Client: The target is elongation factor Tu from Paenibacillaceae, possibly a single domain of it: MFELEVKDVFKITGRGYVIAGEITESGAILRNGDTLVNKEDREQKIEVNSIEMLNYGSASRKLNHIGFLTDISDEAAKALVGKRLCKK

The starting design is an antibody Fv: VH: EVQLVESGGGLVQPGGSLRLSCAASGFTFSDYYMSWVRQAPGKGPEWVANISQSGTKKHYVDSVKGRFTISRDNAKNSLYLQMNSLRAEDTAVYYCARLDDDLDALDYWGQGTLVTVSS VL: DIQMTQSPSSLSASVGDRVTVTCRASEFIDDDLNWYQQKPGKAPKVLIYAASNLHSGVPSRFSGSGSGTDFTLTISSLQPEDFATYYCQQMDSSPYTFGQGTKLEIK

Folding the sequences together gives this model.
């Protein structure tokens, strides 16, 4: 099972949101086209449109972090901060 | 041992109300989504409602929206279904079921409680 | 709503037979398909989850296969206790619909 804890979200004008988070379970690999599910709302499905490289300026603290682009509303994106997303 | 025990079923007239209860034991109740599933005589099961671990997310089959309310009390390890404006087509055995998010399945069911809606 | 269609509606078989039951979803559900067994007067019991995984304590003669829209439950050597009604259920999206059932009877 793959699990991600969302730490931040970034709006990319004309493209949607980058969901950035910490990998908390890495039993499966996240890929473009995967669907993630909110652990607190199983009806909320988040599409992984594109895996995004997170540039922090210092790489050592980011080994277990990942980002992905998705097309969701401003409200939905903000509500994801602190949530856990999983791939079955 | 996981146990789910339903109660509160009975005979009721159309337009009436009933409240079903489900007592849970043998697992950490607050860690699981819970479901109500019903089965009319001679028919297959029909999912009725889900409720999230904290009770903040609720979903219903369209035929019961506005009439039924799922709720839970995690301190009492209890799941509830408030059924209002009952109709003949609501006649069924009602099951309490645990949804295991890791399996994505209803892995334990109670014995059911019969609700009969008839004049 | 995602409709789940089971085939056959009923089946007669003998102890020791290999039995297959099929389930078709009206929409793509990936592997979000469960199989349940129900005996008269009892609640359904989960056999298979995520199309192909045996639930704990389920005999290895049961197996599931398929993905997308077409799924199969197989019993490799039928036992007397396997005569029951079998239901598939999709868990992809609400409402989480069940098939109409396949009744497996003793010949």
């Amino acid at each position: 099972m793959f699990e991600l804890e969302v730490k931040d979200v970034f709006k990319i004008t004309g493209r949607g949101y980058v969901i950035a988070g910490e990998i908390t379970e890495s039993g499966a690999i996240l890929r473009n086209g995967d669907t993630l599910v909110n652990k607190e709302d199983r009806e909320q499905k988040i599409e992984v449109n594109s895996i995004e490289m997170l540039n922090y300026g210092s790489a050592s603290r980011k080994l277990n972090h990942i980002g992905f682009l998705t097309d969701i509303s401003d409200e939905a994106a903000k509500a994801l901060v602190g949530k856990r997303l999983c791939k079955k | 041992e996981v146990q789910l025990v339903e109660s509160g079923g009975g005979l009721v007239q159309p337009g009436g109300s009933l409240r079903l209860s489900c007592a849970a034991s043998g697992f950490t109740f607050s860690d699981y989504y819970m479901s109500w599933v019903r089965q009319a005589p001679g028919k297959g099961p029909e999912w009725v409602a889900n409720i999230s671990q904290s009770g903040t997310k609720k979903h219903y089959v369209d035929s019961v929206k506005g009439r039924f309310t799922i709720s839970r009390d995690n301190a009492k390890n209890s799941l509830y279904l408030q059924m209002n404006s009952l109709r003949a087509e609501d006649t069924a055995v009602y099951y309490c079921a645990r949804l295991d998010d890791d399996l994505d399945a209803l892995d334990y069911w109670g014995q059911g409680t019969l609700v009969t809606v008839s004049s | 709503d995602i409709q789940m269609t089971q085939s056959p509606s009923s089946l007669s078989a003998s102890v020791g037979d290999r039995v297959t039951v099929t389930c078709r979803a009206s929409e793509f559900i990936d592997d979000d398909l469960n199989w349940y067994q129900q005996k008269p007067g009892k609640a359904p019991k989960v056999l298979i989850y995520a199309a192909s995984n045996l639930h704990s304590g389920v005999p290895s003669r049961f197996s599931g296969s398929g993905s997308g829209t077409d799924f199969t439950l197989t019993i490799s050597s039928l036992q007397p206790e396997d005569f029951a009604t079998y239901y598939c259920q999709q868990m992809d999206s609400s409402p989480y619909t069940f098939g109409q059932g396949t009744k497996l009877e003793i010949k």

What does the site look like?

Consultant: It centres on a charged target loop, K39, E40, D41, R42 and E43, with K45 and K88 nearby. Every structure and binding effect here is a computer prediction, with nothing measured. Numbering runs sequentially along each chain. Antibody residues are marked heavy or light, and the rest belong to the target.

Client: The first mutant is heavy D104E/light D32L. Heavy D104, in CDR-H3, forms salt bridges with R42 and K88, and light D32, in CDR-L1, pairs with K88. How does it fare?

Consultant: It is predicted to bind worse than the start, and no reliable pose emerges. Leucine cannot pair with lysine, and glutamate holds its charge farther out, so either substitution might disturb the arrangement around K88.

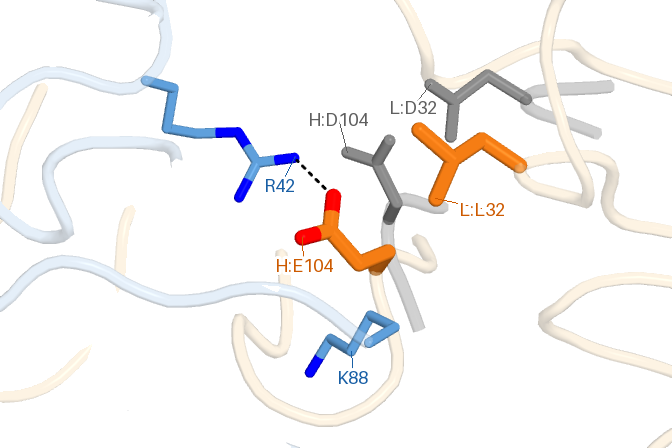
Heavy D104E/light D32L near R42 and K88, with old side chains gray, new ones orange and target residues blue. These views use one predicted model apiece and draw its polar contacts as dashes; a bond that most other predictions lack is treated as absent in the text.

Client: What about heavy K57Y/light Y96F? Heavy K57, in CDR-H2, rests against D41, while light Y96, in CDR-L3, hydrogen-bonds to R42 and E43.

Consultant: This comes out behind in the prediction, with its placement uncertain. Phenylalanine lacks the hydroxyl for those hydrogen bonds, a plausible cause, though the pair doesn't isolate it.

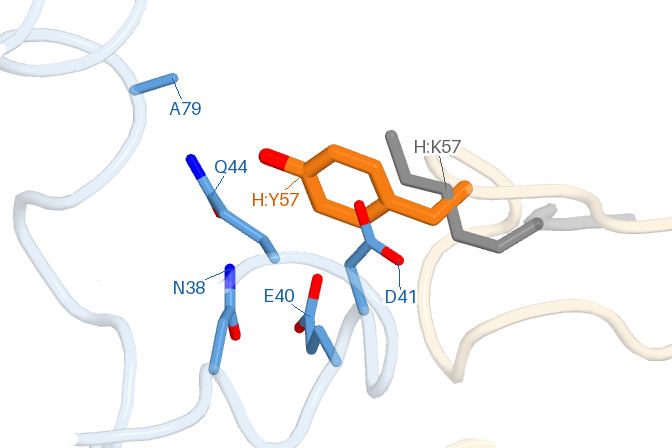
Heavy K57Y with target N38, E40, D41, Q44 and A79.

Client: Light S93I/S94Y changes neighbours in CDR-L3. Light S93 has no lasting target contact, and light S94 hydrogen-bonds to E43.

Consultant: The pair is expected to hurt, and the model cannot settle on a pose. Tyrosine may be too large to sit where serine meets E43, but that is only an inference.

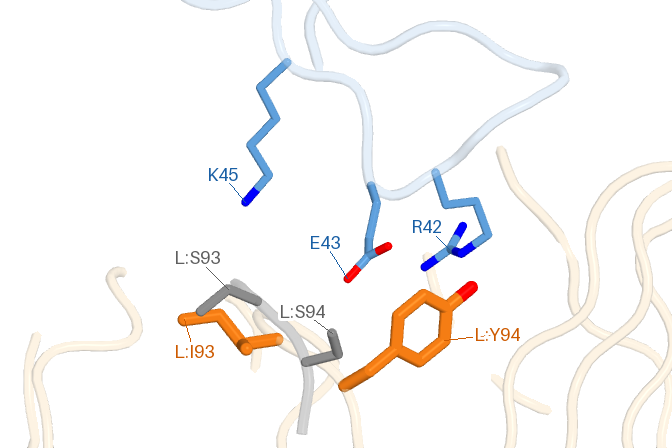
Light S93I/S94Y beside R42, E43 and K45.

Client: And heavy K57F/light M91Y? The lysine lies against D41, and the methionine, in CDR-L3, only grazes R42 and K88.

Consultant: That is predicted to be deleterious. There is no dependable pose to explain it. A rigid ring at light 91 might crowd the space around R42, but the two substitutions can't be separated here.

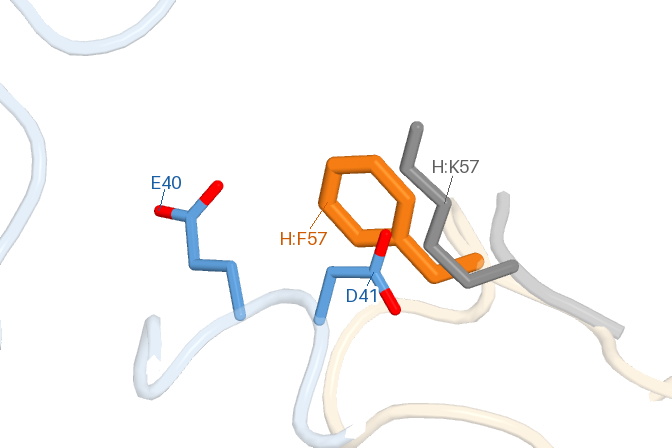
Heavy K57F next to E40 and D41.

Client: Heavy K57V/light S94T replaces that same lysine on D41, plus the serine bonded to E43.

Consultant: It is predicted to be neutral, so the start remains the running best. Valine still lies against D41. Threonine keeps a hydrogen bond to E43 and adds a backbone bond and some packing. Retaining a small hydroxyl side chain probably preserves the fit.

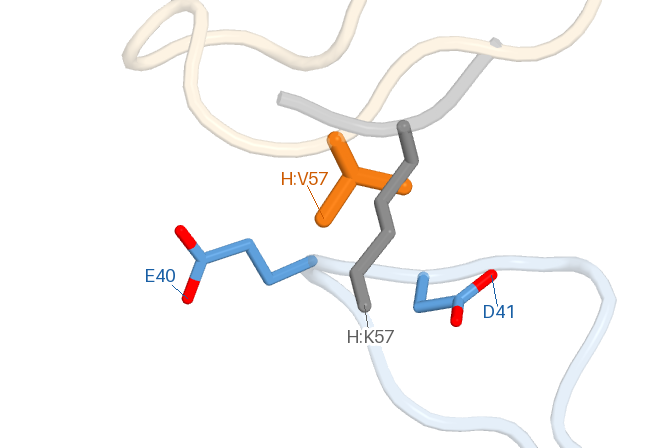
Heavy K57V next to E40 and D41.

Client: Heavy S52N is a single substitution in CDR-H2, where the serine only brushes E40.

Consultant: It comes out ahead in the prediction and becomes the running best. Asparagine hydrogen-bonds to the backbone of E40. Heavy Y33 also gains bonds to the backbone of K39 and D41, and packs against K39. The longer amide seems to reach what serine couldn't, helping seat the loop against its neighbours.

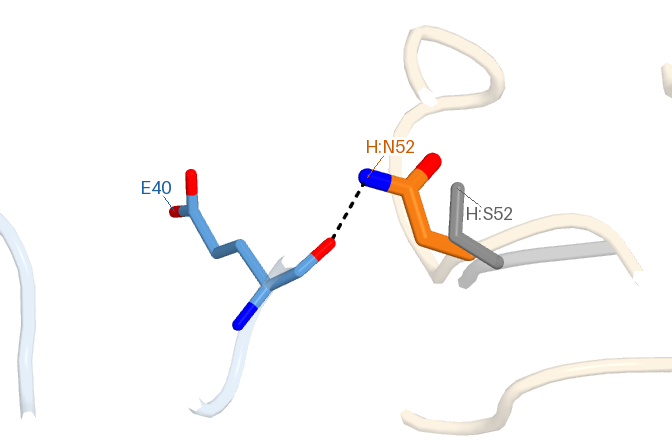
Heavy S52N beside E40.

Client: With heavy N52 in place, what does heavy D101P/light M91V do? Heavy D101, in CDR-H3, now makes only glancing contact with K39 and R42, and light M91 bonds to R42 through its own backbone.

Consultant: The mutant is predicted to bind worse. Valine keeps the backbone bond, but proline makes no steady contact. Although heavy D104 gains packing on K88, heavy Y33 stops packing on K39 and light S94 loses its bond to E43. Proline's constrained backbone may reshape CDR-H3 and shift the interface.

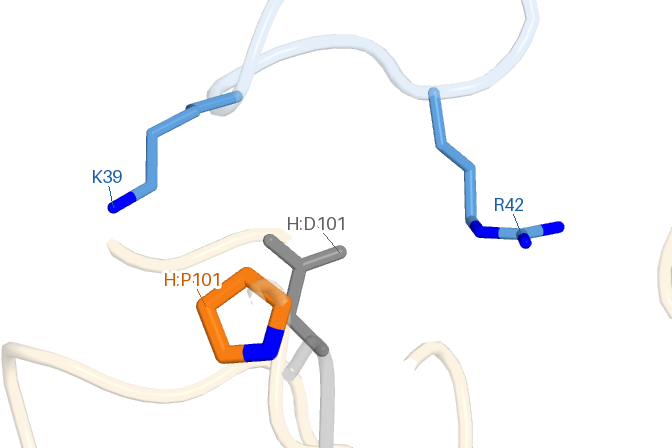
Heavy D101P near K39 and R42.

Client: Take heavy Y33R/H59P. Heavy Y33, in CDR-H1, hydrogen-bonds along the backbone from K39 to R42 and packs on K39, E40 and R42. Heavy H59, in CDR-H2, leans on E43.

Consultant: This is predicted to be damaging. Arginine still touches R42, but brings like charges together and makes none of the backbone bonds. Proline hardly reaches E43. The bonds from heavy Q53 to K39 and light Y96 to R42 also disappear. Lost hydrogen bonding and repulsion probably both contribute.

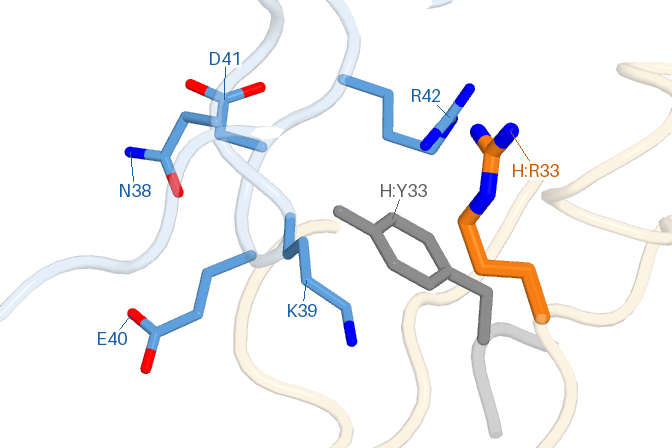
Heavy Y33R against the target stretch N38 to R42.

Client: How about heavy D102V/light S94K? The aspartate, in CDR-H3, skims M1 and K39, and the serine bonds to E43.

Consultant: It falls far behind the running best in the prediction, with no trustworthy pose. Lysine might look a natural partner for E43, but it is long, and the pair makes the antibody more positive near several basic target residues. Either feature could be responsible.

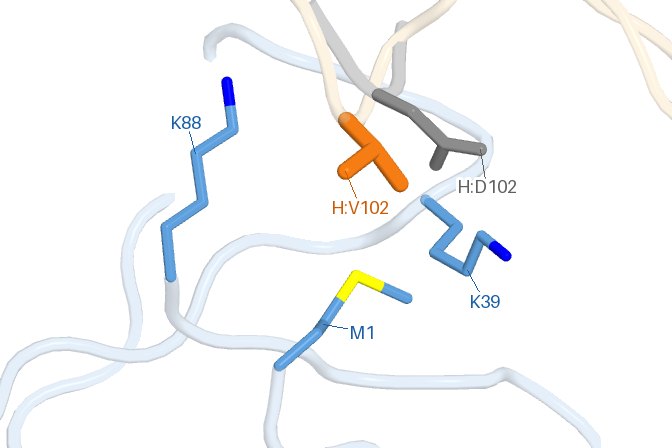
Heavy D102V with M1, K39 and K88.

Client: Heavy N50T/H59Y alters two CDR-H2 positions. The asparagine is in marginal contact with R42, and the histidine packs on E43.

Consultant: These are predicted to be beneficial, and both carry forward. Threonine has no steady target contact. Tyrosine hydrogen-bonds to D41 and the backbone of R42 while packing on R42 and E43, and light S94 gains a backbone bond to E43. The tyrosine's reach and hydroxyl offer a likely explanation, though threonine could contribute indirectly.

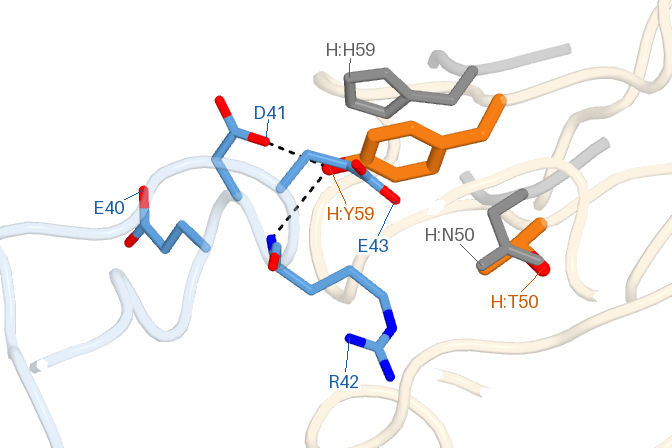
Heavy N50T/H59Y with E40, D41, R42 and E43.

Client: On that background, consider heavy Y33W/K57F. The tyrosine still bonds along the loop's backbone, and the lysine now has a salt bridge to D41 as well as packing on it.

Consultant: The mutant is predicted to bind much worse. Tryptophan packs on E40, D41 and R42 without the backbone bonds, and phenylalanine lies on E40 and D41 without the salt bridge. Heavy Q53 loses its bond to K39, and heavy L99 leaves R42. Packing alone apparently can't replace the lost polar contacts.

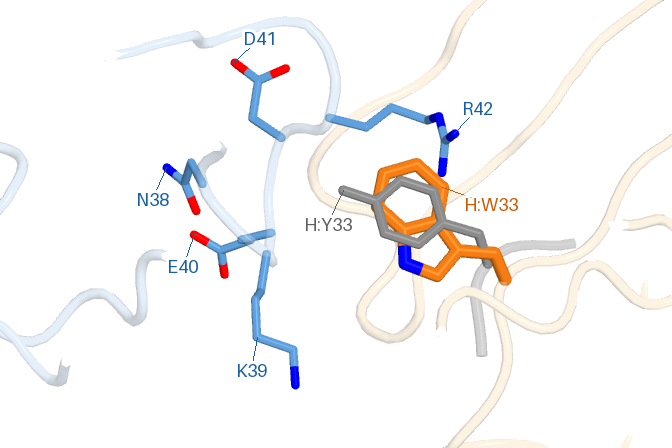
Heavy Y33W against the target stretch N38 to R42.

Client: In heavy D102W/light M91I, the aspartate being replaced rests on M1, and the methionine only just reaches R42.

Consultant: The pair is predicted to be tolerated, with no clear gain, so it isn't kept. Tryptophan stays on M1 and bonds to K88 through its backbone, and isoleucine makes a backbone bond to R42. Heavy Y59 loses its packing on R42, so gains and losses may cancel.

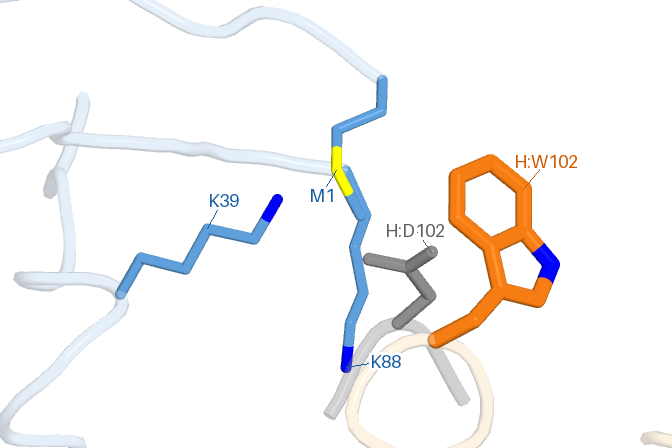
Heavy D102W with M1, K39 and K88.

Client: What of heavy K57F/light H55Q? The lysine packs and pairs with D41, whereas the histidine, in CDR-L2, has no persistent target contact.

Consultant: Predicted binding is about the same, and the running best stands. Phenylalanine packs on E40 and D41, while glutamine stays clear of the target. The salt bridge therefore looks dispensable, which points to light M91Y and heavy Y33W as the likelier problems in the earlier heavy K57F mutants.

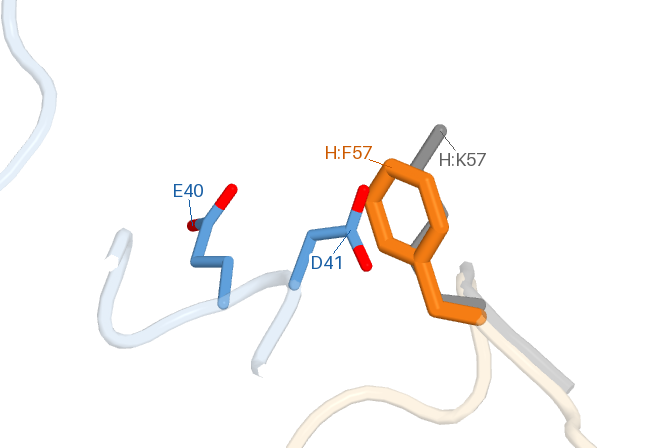
Heavy K57F next to E40 and D41.

Client: Heavy Y33M, on its own, replaces the tyrosine that packs on the loop and bonds to its backbone from K39 to R42.

Consultant: It is expected to hurt badly. Methionine retains only packing on R42. Heavy Q53 loses its bond to K39, and heavy D104 its salt bridge to K88. This isolates the position: as with arginine and tryptophan, the backbone bonds vanish, suggesting that tyrosine's ring and hydroxyl together anchor the loop.

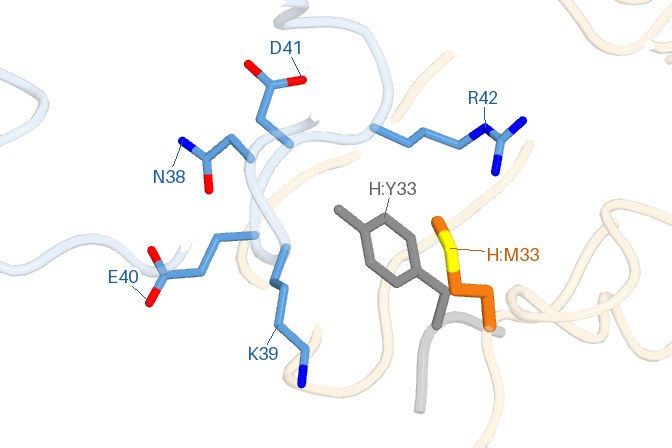
Heavy Y33M against the target stretch N38 to R42.

Client: Heavy D101F/D104S removes two acids from CDR-H3. Heavy D101 currently bonds to K88 through its backbone, and heavy D104 has salt bridges to R42 and K88.

Consultant: This is predicted to be advantageous and becomes the running best. Phenylalanine packs across V37, N38, K39, R42 and C86. Serine hydrogen-bonds to R42, and light D32 picks up a salt bridge to K88, though heavy Y59 loses packing on R42. The ring probably covers a partly nonpolar patch while both basic residues keep polar partners. Neither substitution can take sole credit.

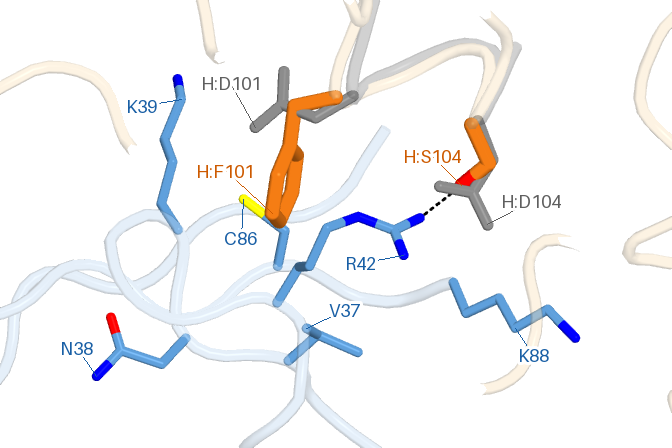
Heavy D101F/D104S among V37, N38, K39, R42, C86 and K88.

Client: And light S93L, where the serine has only a faint contact with E43?

Consultant: It is predicted to be neutral and isn't carried forward. Leucine scarcely touches E43 either, so this side chain seems to contribute little. That hints that light S94Y was the greater burden in the earlier light S93I/S94Y pair.

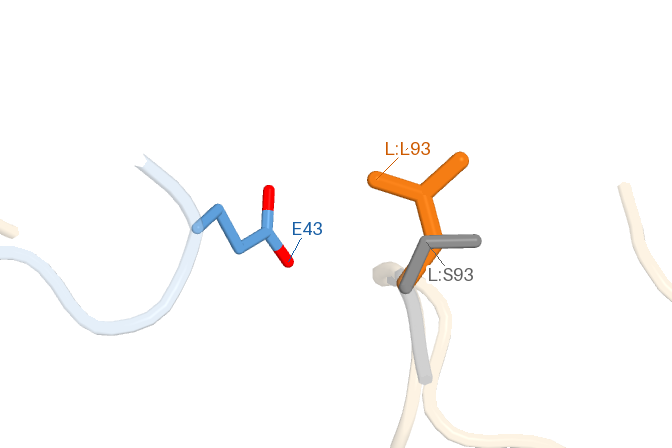
Light S93L near E43.

Client: Which design is best overall?

Consultant: The one carrying heavy N50T/S52N/H59Y/D101F/D104S, with the light chain unchanged. It is predicted to bind far better than the start, and its interface is modelled with confidence.

Its sequence is: VH: EVQLVESGGGLVQPGGSLRLSCAASGFTFSDYYMSWVRQAPGKGPEWVATINQSGTKKYYVDSVKGRFTISRDNAKNSLYLQMNSLRAEDTAVYYCARLDFDLSALDYWGQGTLVTVSS VL: DIQMTQSPSSLSASVGDRVTVTCRASEFIDDDLNWYQQKPGKAPKVLIYAASNLHSGVPSRFSGSGSGTDFTLTISSLQPEDFATYYCQQMDSSPYTFGQGTKLEIK

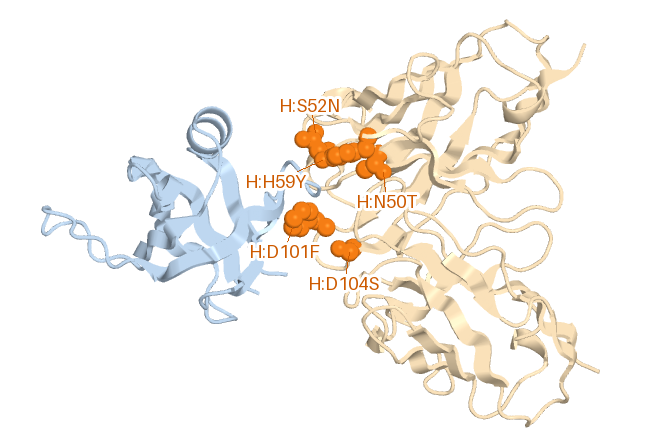
The whole final complex, with the target pale blue, the binder pale orange and side chains that differ from the start as orange spheres.

Client: So what does this target want from a binder?

Consultant: The predictions favor hydrogen bonds to the backbone of K39 to R42, supplied by tyrosines at heavy 33 and 59 and amides at heavy 52 and 53. They favor an aromatic ring at heavy 101, over V37 and C86, together with serine at heavy 104. R42 is the hub, also met by heavy L99, light Y96 and the backbone of light 91. E43 suits light Y96 and a small hydroxyl residue at light 94, while light D32 and D92 supply acids for K88 and K45.

Heavy 57 and light 93 look permissive. The predictions argue most clearly against replacing heavy Y33. From paired substitutions, and so less certainly, they also discourage large side chains at light 94, tyrosine at light 91, proline at heavy 59 or 101, and removing the hydroxyl of light Y96 or the charge of light D32.